Single edits to a nanobody against molybdenum cofactor guanylyltransferase

The target is molybdenum cofactor guanylyltransferase from Pseudomonadota, and the binder is a nanobody. Residues are numbered sequentially along each chain as shown.

Target sequence: MNSRRKLPVTAVILAGGRATRMGGTDKGLVELCGRPMIEHVLAALEPQVEHMVINANRNLERYAAFGRPVVTDADGAFLGPLAGLSAGLGAATTDLVLTVPCDCPLLVPDLAHRLHAAMQQQDAEIAVPFDGERLQPVFALVQRKLADSLAAYLAAGDRKIDLWFARHRLARVDFSDCPENFVNVNDPAERSALEARLMAGDPGA

Starting nanobody sequence: QVQLQESGGGLVQAGGSLRLSCAASGSISRITSMGWYRQAPGKQREFVAISYYSLTLYAGSVKGRFTISRDNAKNTVYLQMNSLEPEDTAVYYCNVKRGKGRYWGQGTQVTVSA

Structure prediction before any mutation:
């Protein structure tokens, strides 16, 4: 199980969204268990993928300190996850790119492998997890060859991720067995509750 | 059923180091957390450190001195204990969570002499 090889994939950790909702605090830099949120995401992805880049549009020096390349959106505006994916597709040298949010610190260790297997089995160009209730489009495994399709879509002024996915062969990948993969841990009460449960030896949500 | 085998305890002088190991075997698929707790004579069991997915967390009293690490291929958790002091003397217990089940090792004695 845990001896799976790293996939030839570039992961793009999406830290480029608007961060002002937490009083100007960048969600990727909020601490959980004494470490910045993005550090937990990087640690979870390290054994799964060969390359990682951080997509950020502010706090660039702080993000660079994590030891991974930092890429910005093409026009520097906070235009949603497709802009971060487009920046990642441009920076990647691998045939596959995986986007992941910076605020989901409980990533499962087989995330990339499950998406990749389904992409191959279904002959898909994009693989996206389904959590049992909805698709989770910010966790997307995407073929790099779609870079021009995405660039044209964004150049036309379009931003809707589900409409861009609909232009391509999409695999919906069942992740209903691991809902914790998709939990955002960003409000102080949620962080404190998780830390307390871990200390008690009851880490369930 | 999960079986836990702890090792690495012993007697050490203050300022010294020990490395504890806990290997899980049996029905070990999908273990989500592995951690360490300790109990000194006449005291309640207390949290030391836990590894839950990619998260790590330490008790304040050991932070900076102890390091938890995990080898998921071997289903083994380690506790590197540096700068040991007499107040670290306790039986150290491994704990593992698999699904709703929580499993404890038999404990390994750590004794730190002045």
């Amino acid at each position: 199980m845990n001896s799976r090889r790293k996939l030839p994939v570039t992961a793009v950790i999406l830290a480029g969204g608007r961060a002002t909702r937490m009083g100007g605090t960048d969600k990727g830099l909020v601490e959980l268990c004494g470490r910045p949120m993005i550090e937990h995401v990087l640690a979870a992805l390290e054994p799964q993928v060969e390359h990682m880049v951080i997509n950020a549009n502010r706090n660039l020096e702080r993000y660079a300190a994590f030891g991974r390349p930092v890429v910005t959106d093409a026009d520097g505006a906070f235009l949603g996850p497709l802009a971060g994916l487009s920046a990642g597709l441009g920076a990647a040298t691998t045939d596959l790119v995986l986007t992941v949010p910076c605020d989901c610190p409980l990533l499962v260790p087989d995330l990339a492998h499950r998406l990749h297997a389904a992409m191959q089995q279904q002959d898909a160009e994009i693989a996206v997890p389904f959590d049992g209730e909805r698709l989770q489009p910010v966790f997307a495994l995407v073929q790099r060859k779609l870079a021009d399709s995405l660039a044209a879509y964004l150049a036309a002024g379009d931003r809707k991720i589900d409409l861009w996915f609909a232009r391509h062969r999409l695999a919906r990948v069942d992740f209903s067995d691991c809902p914790e993969n998709f939990v955002n841990v960003n409000d102080p009460a949620e962080r404190s509750a998780l830390e307390a449960r871990l200390m008690a030896g009851d880490p369930g949500a | 059923q999960v079986q836990l085998q702890e090792s690495g305890g012993g007697l050490v002088q203050a300022g010294g180091s020990l490395r504890l190991s806990c290997a899980a075997s049996g029905s070990i698929s999908r273990i989500t957390s592995m951690g360490w707790y300790r109990q000194a004579p006449g005291k309640q069991r207390e949290f030391v450190a836990i590894s839950y997915y990619s998260l790590t967390l330490y008790a304040g009293s050991v932070k900076g001195r102890f390091t938890i690490s995990r080898d998921n291929a071997k289903n083994t958790v380690y506790l590197q204990m540096n700068s040991l002091e007499p107040e670290d003397t306790a039986v150290y217990y491994c704990n593992v969570k698999r699904g709703k089940g929580r499993y404890w090792g038999q404990g390994t004695q750590v004794t730190v002499s002045a």

Every structure, contact and binding outcome described here is computed from models, not measured, so each effect is a prediction.

Trial 1 makes the edit Y52W in the second binding loop (CDR2) of the starting design, which serves as the first parent. Y52 packs against the target's L106, L198 and P203, and its side chain hydrogen-bonds to the backbone of P203. The edited design is predicted to bind more weakly, and the parent stays. W52 has no reliably modelled position, so its new contacts cannot be described. Tryptophan is aromatic too, but it is bulkier and lacks the tyrosine hydroxyl, and either difference may be the cause.

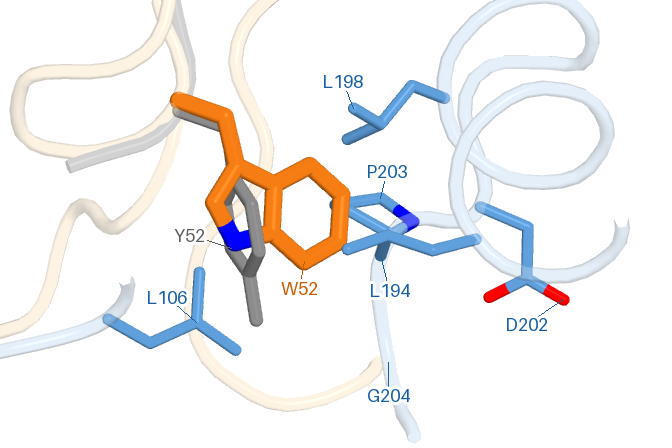
Y52W, with the old side chain in gray, the new one in orange and target residues in blue, including L106, L198 and P203; the variant is laid onto the earlier design's pose. Here and below, any dashes link polar atoms that lie close in one sampled model; a bond that most other predictions lack is treated as absent in the text.

Trial 2 applies L57R to the same parent. L57, also in CDR2, packs against the target's C33, E195 and M199. By the score the edit is inferior, and L57 is kept. The model gives no dependable placement for R57. The likely problem is a long, charged side chain where a nonpolar one had sat against C33 and M199; the nearby acid E195 does not appear to compensate.

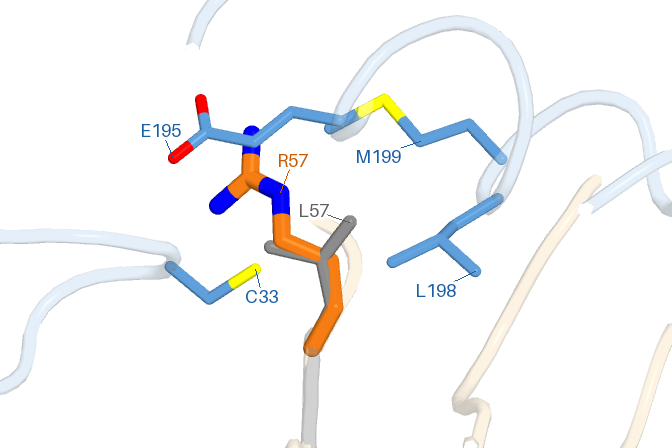
L57R laid onto the earlier design's pose, with the target's C33, E195, L198 and M199.

Trial 3 turns to the third binding loop (CDR3) with R102S. The side chain of R102 hydrogen-bonds to the backbone of the target's A200 and G201 and packs on G201. With serine there, predicted binding is stronger, and this design becomes the parent. S102 keeps a hydrogen bond to the backbone of G201 and adds one to D202. Elsewhere, the binder's R30 gains a salt bridge with D177, and Y37 now hydrogen-bonds to the backbone of M199 and A200 instead of G201. The contacts of I50 with L198 and of N72 with N2 are lost. A small polar side chain probably suits this spot better than a long one.

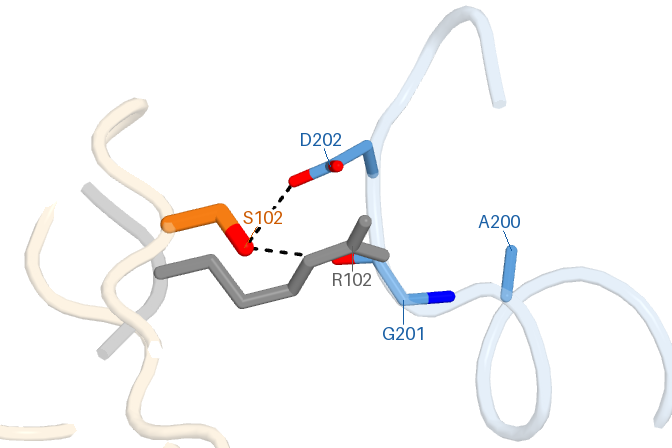
R102S beside the target's A200, G201 and D202.

Trial 4 tests R30Y in the first binding loop (CDR1). In the new parent, R30 forms salt bridges with the target's D110 and D177, though it also lies close to the like-charged R114. Computed binding goes down, so arginine stays. Y30 hydrogen-bonds to D110 and R114 and packs on D110, but it cannot form a salt bridge. Around it, Y53 moves from P109 to L106 and L107, Y52 gains a hydrogen bond to E180, and Y37 loses its bonds to the backbone of M199 and A200. Losing a positive charge near two acids is the probable cost.

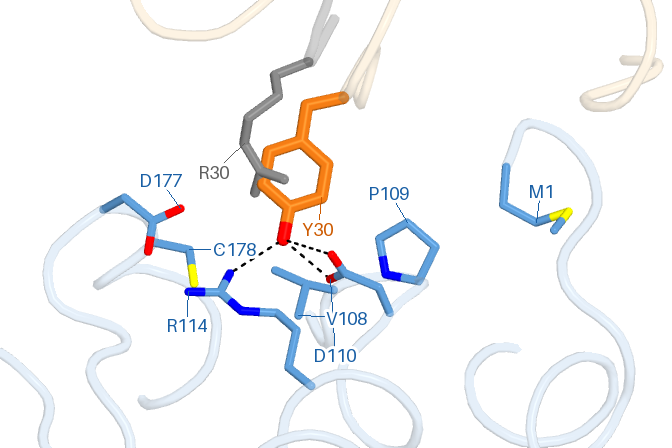
R30Y, with target residues including D110, R114 and D177.

Trial 5 changes L55, in CDR2, to glutamate: L55E. In the parent, L55 packs against L32, C33, H40 and L198 of the target. The edited design is predicted to bind far more weakly and is dropped. E55 cannot be placed with confidence, so there are no new contacts to report. A negatively charged side chain is likely a poor match for surroundings that are largely nonpolar.

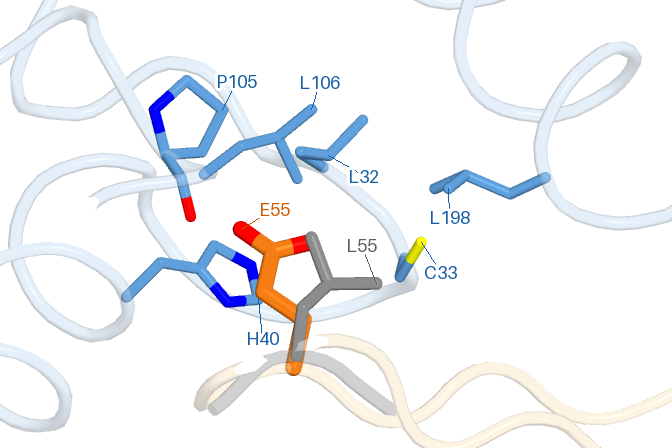
L55E laid onto the earlier design's pose, with target residues including L32, C33, H40 and L198.

Trial 6 makes a smaller change in CDR2, I50V. I50 has only a marginal contact with the target's L198. The edit is superior by the score, and V50 is carried forward together with S102. V50 packs properly on L198, while Y37 regains a hydrogen bond to the backbone of G201 and L55 gives up its contact with L32. Valine is nonpolar like isoleucine but slightly smaller, which may let it fit better against L198.

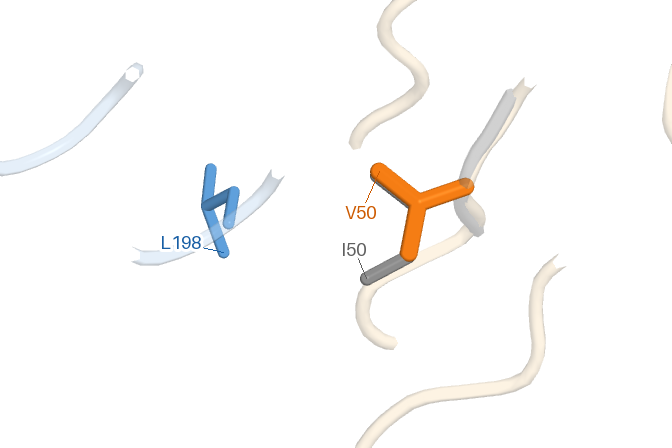
I50V facing the target's L198.

Trial 7 repeats R30Y, now in the parent that carries V50. Here R30 forms a salt bridge with the target's D177. Predicted binding is much weaker, and R30 remains. Y30 makes no steady contact with the target. Y53 again leaves P109 for L106 and L107, and the side chain of S54 gains a hydrogen bond to the backbone of H40. The result fits the same inference as before: this acidic neighborhood favors a positive charge.

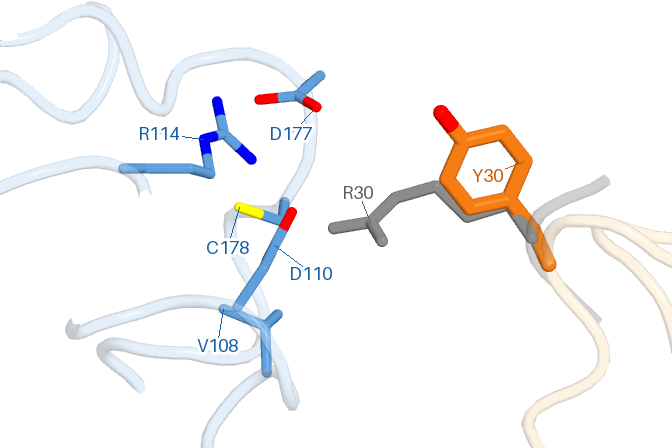
R30Y in the V50 background, with target residues including D110, R114 and D177.

Trial 8 returns to position 55 with L55T. L55 packs against the target's C33 and H40 in this parent. By the score the threonine design is far inferior, and the parent is unchanged. The contacts alone do not explain this, because T55 still packs on C33 and H40 and even adds a hydrogen bond to H40. Threonine is smaller and more polar than leucine, so a loss of nonpolar surface is a reasonable guess.

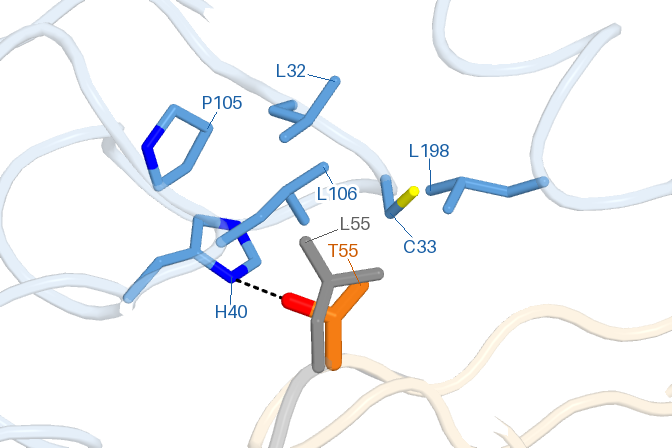
L55T, with target residues including C33, H40 and P105.

Trial 9 replaces the tyrosine at position 52 with proline, Y52P. Y52 packs against the target's L106 and L198. Computed binding goes down, and Y52 is retained. P52 keeps only the contact with L198. Y53 shifts from P109 to L106 and E180, with a hydrogen bond to the latter, while V50 loses L198 and L57 loses E195. Proline has neither the aromatic ring nor the hydroxyl of tyrosine, so it probably covers this surface less well.

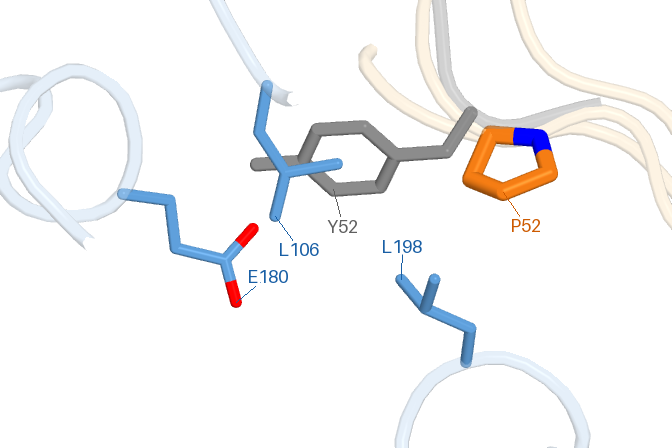
Y52P, with the target's L106, E180 and L198.

Trial 10 edits the end of CDR2 with T56I. T56 hydrogen-bonds to the target's R35. The isoleucine design is predicted to bind more tightly and becomes the parent, now with S102, V50 and I56. The gain is not obvious from the contacts: the bond to R35 is gone, and I56 only grazes C33, although L55 now packs on P105. One possibility is that a nonpolar side chain is better suited to a place beside L55 and C33.

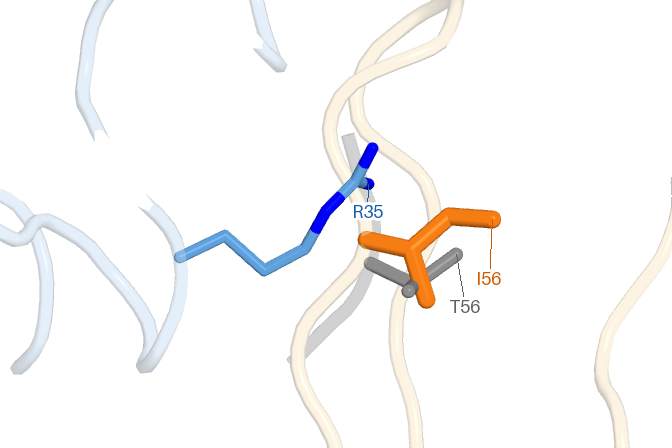
T56I near the target's R35.

Trial 11 places R30Y in this newest parent. R30 now has only slight contact with the target's D177 and C178. Even so, predicted binding is far weaker with tyrosine, and arginine is kept. Y30 actually gains a hydrogen bond to D177, so the local contacts do not account for the drop. Y53 once more trades P109 for L106 and L107, and S54 bonds to the backbone of H40. The lost positive charge near D177 remains the simplest explanation.

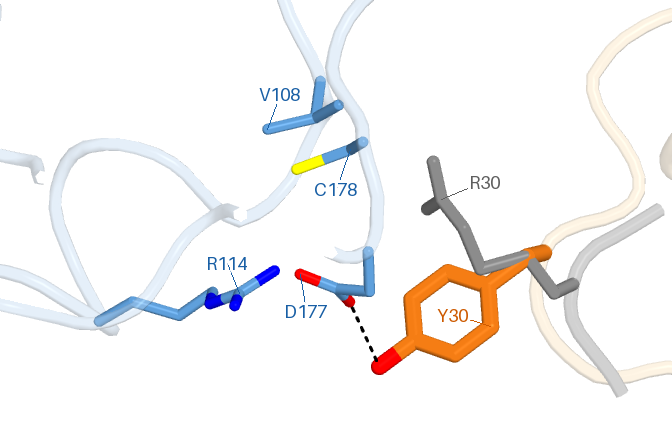
R30Y in the I56 background, with the target's V108, R114, D177 and C178.

Trial 12 makes the slight change T32S in CDR1. T32 has no steady contact with the target. The edited design is inferior by the score, and T32 stays. S32 does not touch the target either, and no other contact change is seen, so the interface offers no explanation. Serine lacks threonine's methyl group, which may matter to the packing of the loop itself.

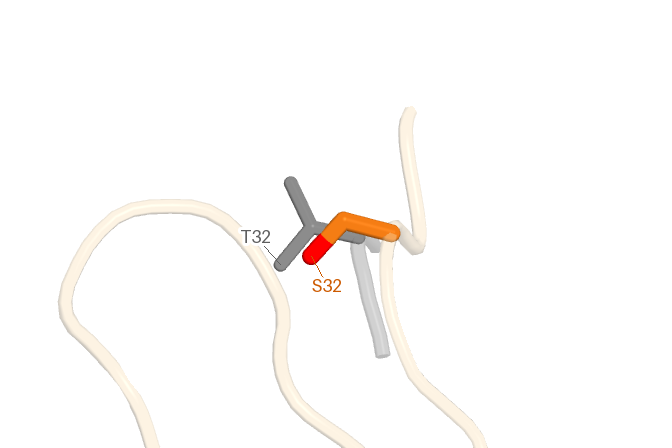
T32S, where no target residue lies close enough to be drawn.

Trial 13 removes a hydroxyl from the neighboring position with S33A. S33 likewise makes no steady contact with the target. The outcome is a large fall in predicted binding, and the parent holds. A33 stays clear of the target too, but other residues move. Y37 loses its packing on M199 and exchanges a hydrogen bond to the backbone of M199 for one to that of L198. Y52 loses its bond to E180 and packs on L194, and Y53 reaches L106. The polar group of S33 may help support the binder from within.

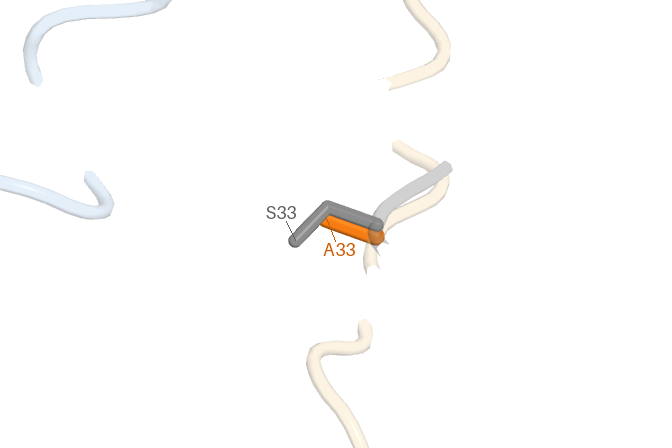
S33A, where no target residue lies close enough to be drawn.

Trial 14 puts an acid into CDR3 with G101D, next to S102. G101 has no steady contact with the target. Predicted binding is much weaker, and glycine is kept. D101 makes no steady contact of its own, yet Y37 loses its packing on M199 and L55 its packing on P105. Y53 gains L106, and S54 gains packing on A44 and a hydrogen bond to the backbone of H40. Glycine has no side chain, so the added bulk and charge may disturb the loop.

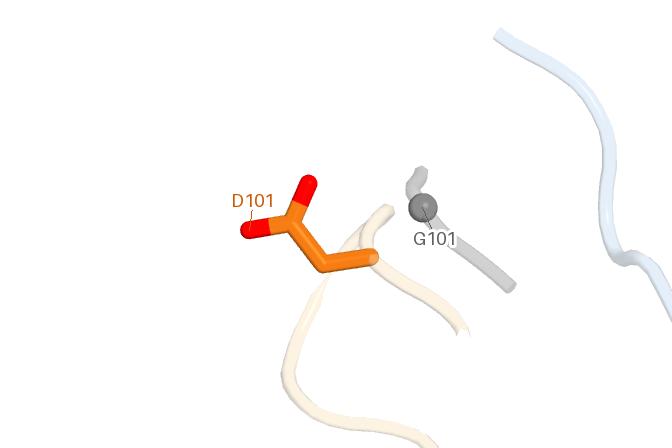
G101D, where no target residue lies close enough to be drawn.

Trial 15 tests a nonpolar residue at position 102, S102L. S102 hydrogen-bonds to the backbone of the target's G201 and to D202, and it packs on P203. By the score, leucine is far inferior, and serine remains. L102 has only a faint contact with G201. Nearby, K97 loses its hydrogen bond to the backbone of A200 and its packing on G201, and W104 loses its bond to D202. Leucine cannot replace the hydrogen bonds of serine, which likely contributes to the loss.

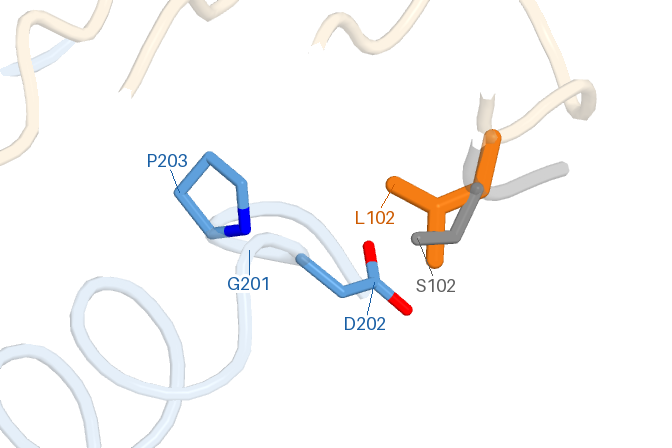
S102L beside the target's G201, D202 and P203.

Trial 16 tries the closest relative of leucine at position 55, L55I. L55 packs on the target's H40 and P105. Computed binding nevertheless goes down sharply, and the parent is unchanged. I55 packs on C33 and H40 but not on P105. Y37 loses M199, while Y53 leaves V108 and P109 for L106 and E180, and Y52 picks up L194. Isoleucine is as nonpolar as leucine and the same size, so the different branching of the side chain is the likely issue.

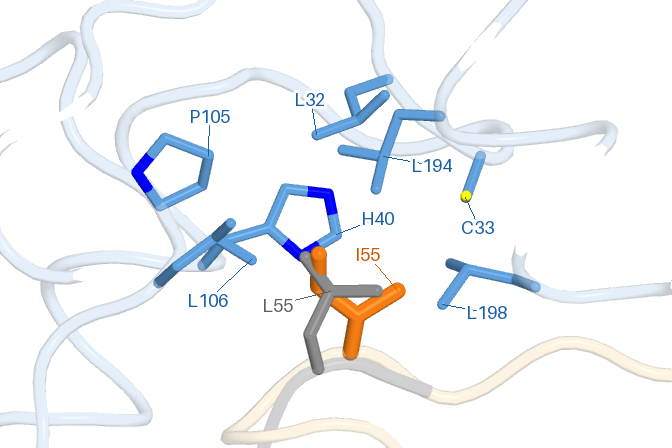
L55I, with target residues including C33, H40 and P105.

Trial 17 offers position 102 a larger polar residue, S102H. As before, S102 bonds to the backbone of G201 and to D202 and packs on P203 of the target. The histidine design is predicted to bind more weakly, and S102 is retained. H102 keeps the packing on P203 but neither hydrogen bond. Y37 also loses its packing on M199 and its bond to the backbone of A200, while L55 gains C33. Being polar is evidently not sufficient here, and the larger size of histidine may be what hurts.

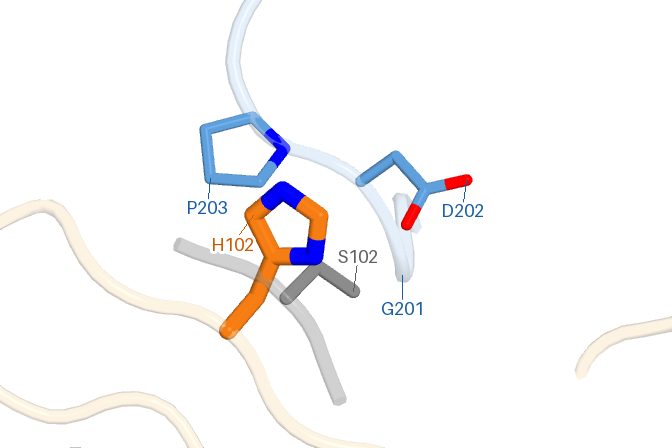
S102H beside the target's G201, D202 and P203.

Trial 18 introduces a negative charge in CDR2 with S54D. S54 packs on the target's A43, and its side chain hydrogen-bonds to the backbone of A44. Predicted binding is far weaker, and S54 is kept. The whole pose shifts: D54 has only slight contact with R35 and A43, and Y52 loses its hydrogen bond to E180. Aspartate is larger than serine and charged, and a position against small alanines probably tolerates neither well.

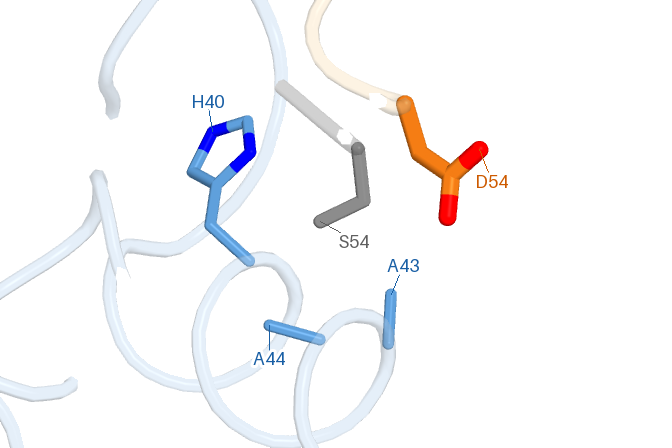
S54D, with the target's H40, A43 and A44.

The best design overall is therefore the parent from trial 10, which combines R102S, I50V and T56I. It is far superior to the starting design by the score, though its modelled interface is only moderately confident.

Final nanobody sequence: QVQLQESGGGLVQAGGSLRLSCAASGSISRITSMGWYRQAPGKQREFVAVSYYSLILYAGSVKGRFTISRDNAKNTVYLQMNSLEPEDTAVYYCNVKRGKGSYWGQGTQVTVSA

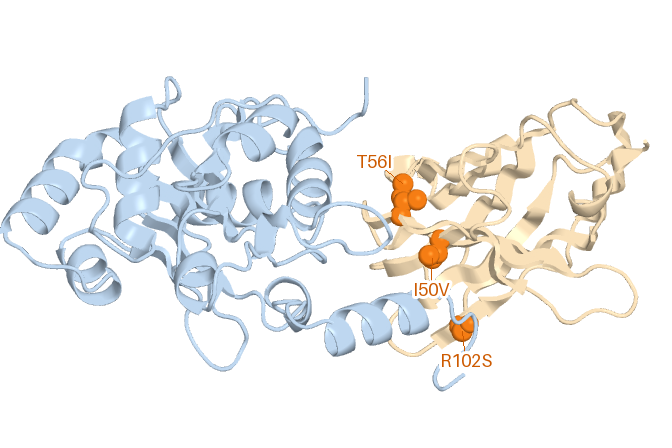
The whole final complex, with the target in pale blue, the binder in pale orange and the side chains that differ from the start as orange spheres.

For this target, the predictions favor a nonpolar CDR2 surface with a few precisely placed polar groups around it. Position 55 is the most exacting: it wants leucine, against H40 and P105, and neither a charge, a smaller polar residue nor even isoleucine serves. L57 belongs against C33 and M199, where arginine does poorly. Valine at 50 is preferred to isoleucine for packing on L198. Tyrosine at 52 outperforms both tryptophan and proline, which suggests that its ring and hydroxyl both matter. Isoleucine at 56 is favored over threonine, although the contacts do not show clearly why.

Near G201 and D202, position 102 calls for a small polar side chain. Serine is preferred to arginine, leucine and histidine, so neither polarity nor positive charge is enough by itself. At 54, serine suits the alanines A43 and A44, and aspartate should be avoided. Position 30 favors a positive charge near D177: tyrosine loses in every background tried, even when it forms a hydrogen bond.

Residues that do not touch the target also deserve care. T32, S33 and G101 all resist the edits tried, perhaps because they shape the loops that carry the contacts. Y37, F47, K97 and W104 also contribute to the modelled interface, with Y37, K97 and W104 reaching the stretch from M199 to D202. They were never edited, so keeping them is a cautious choice rather than a tested lesson.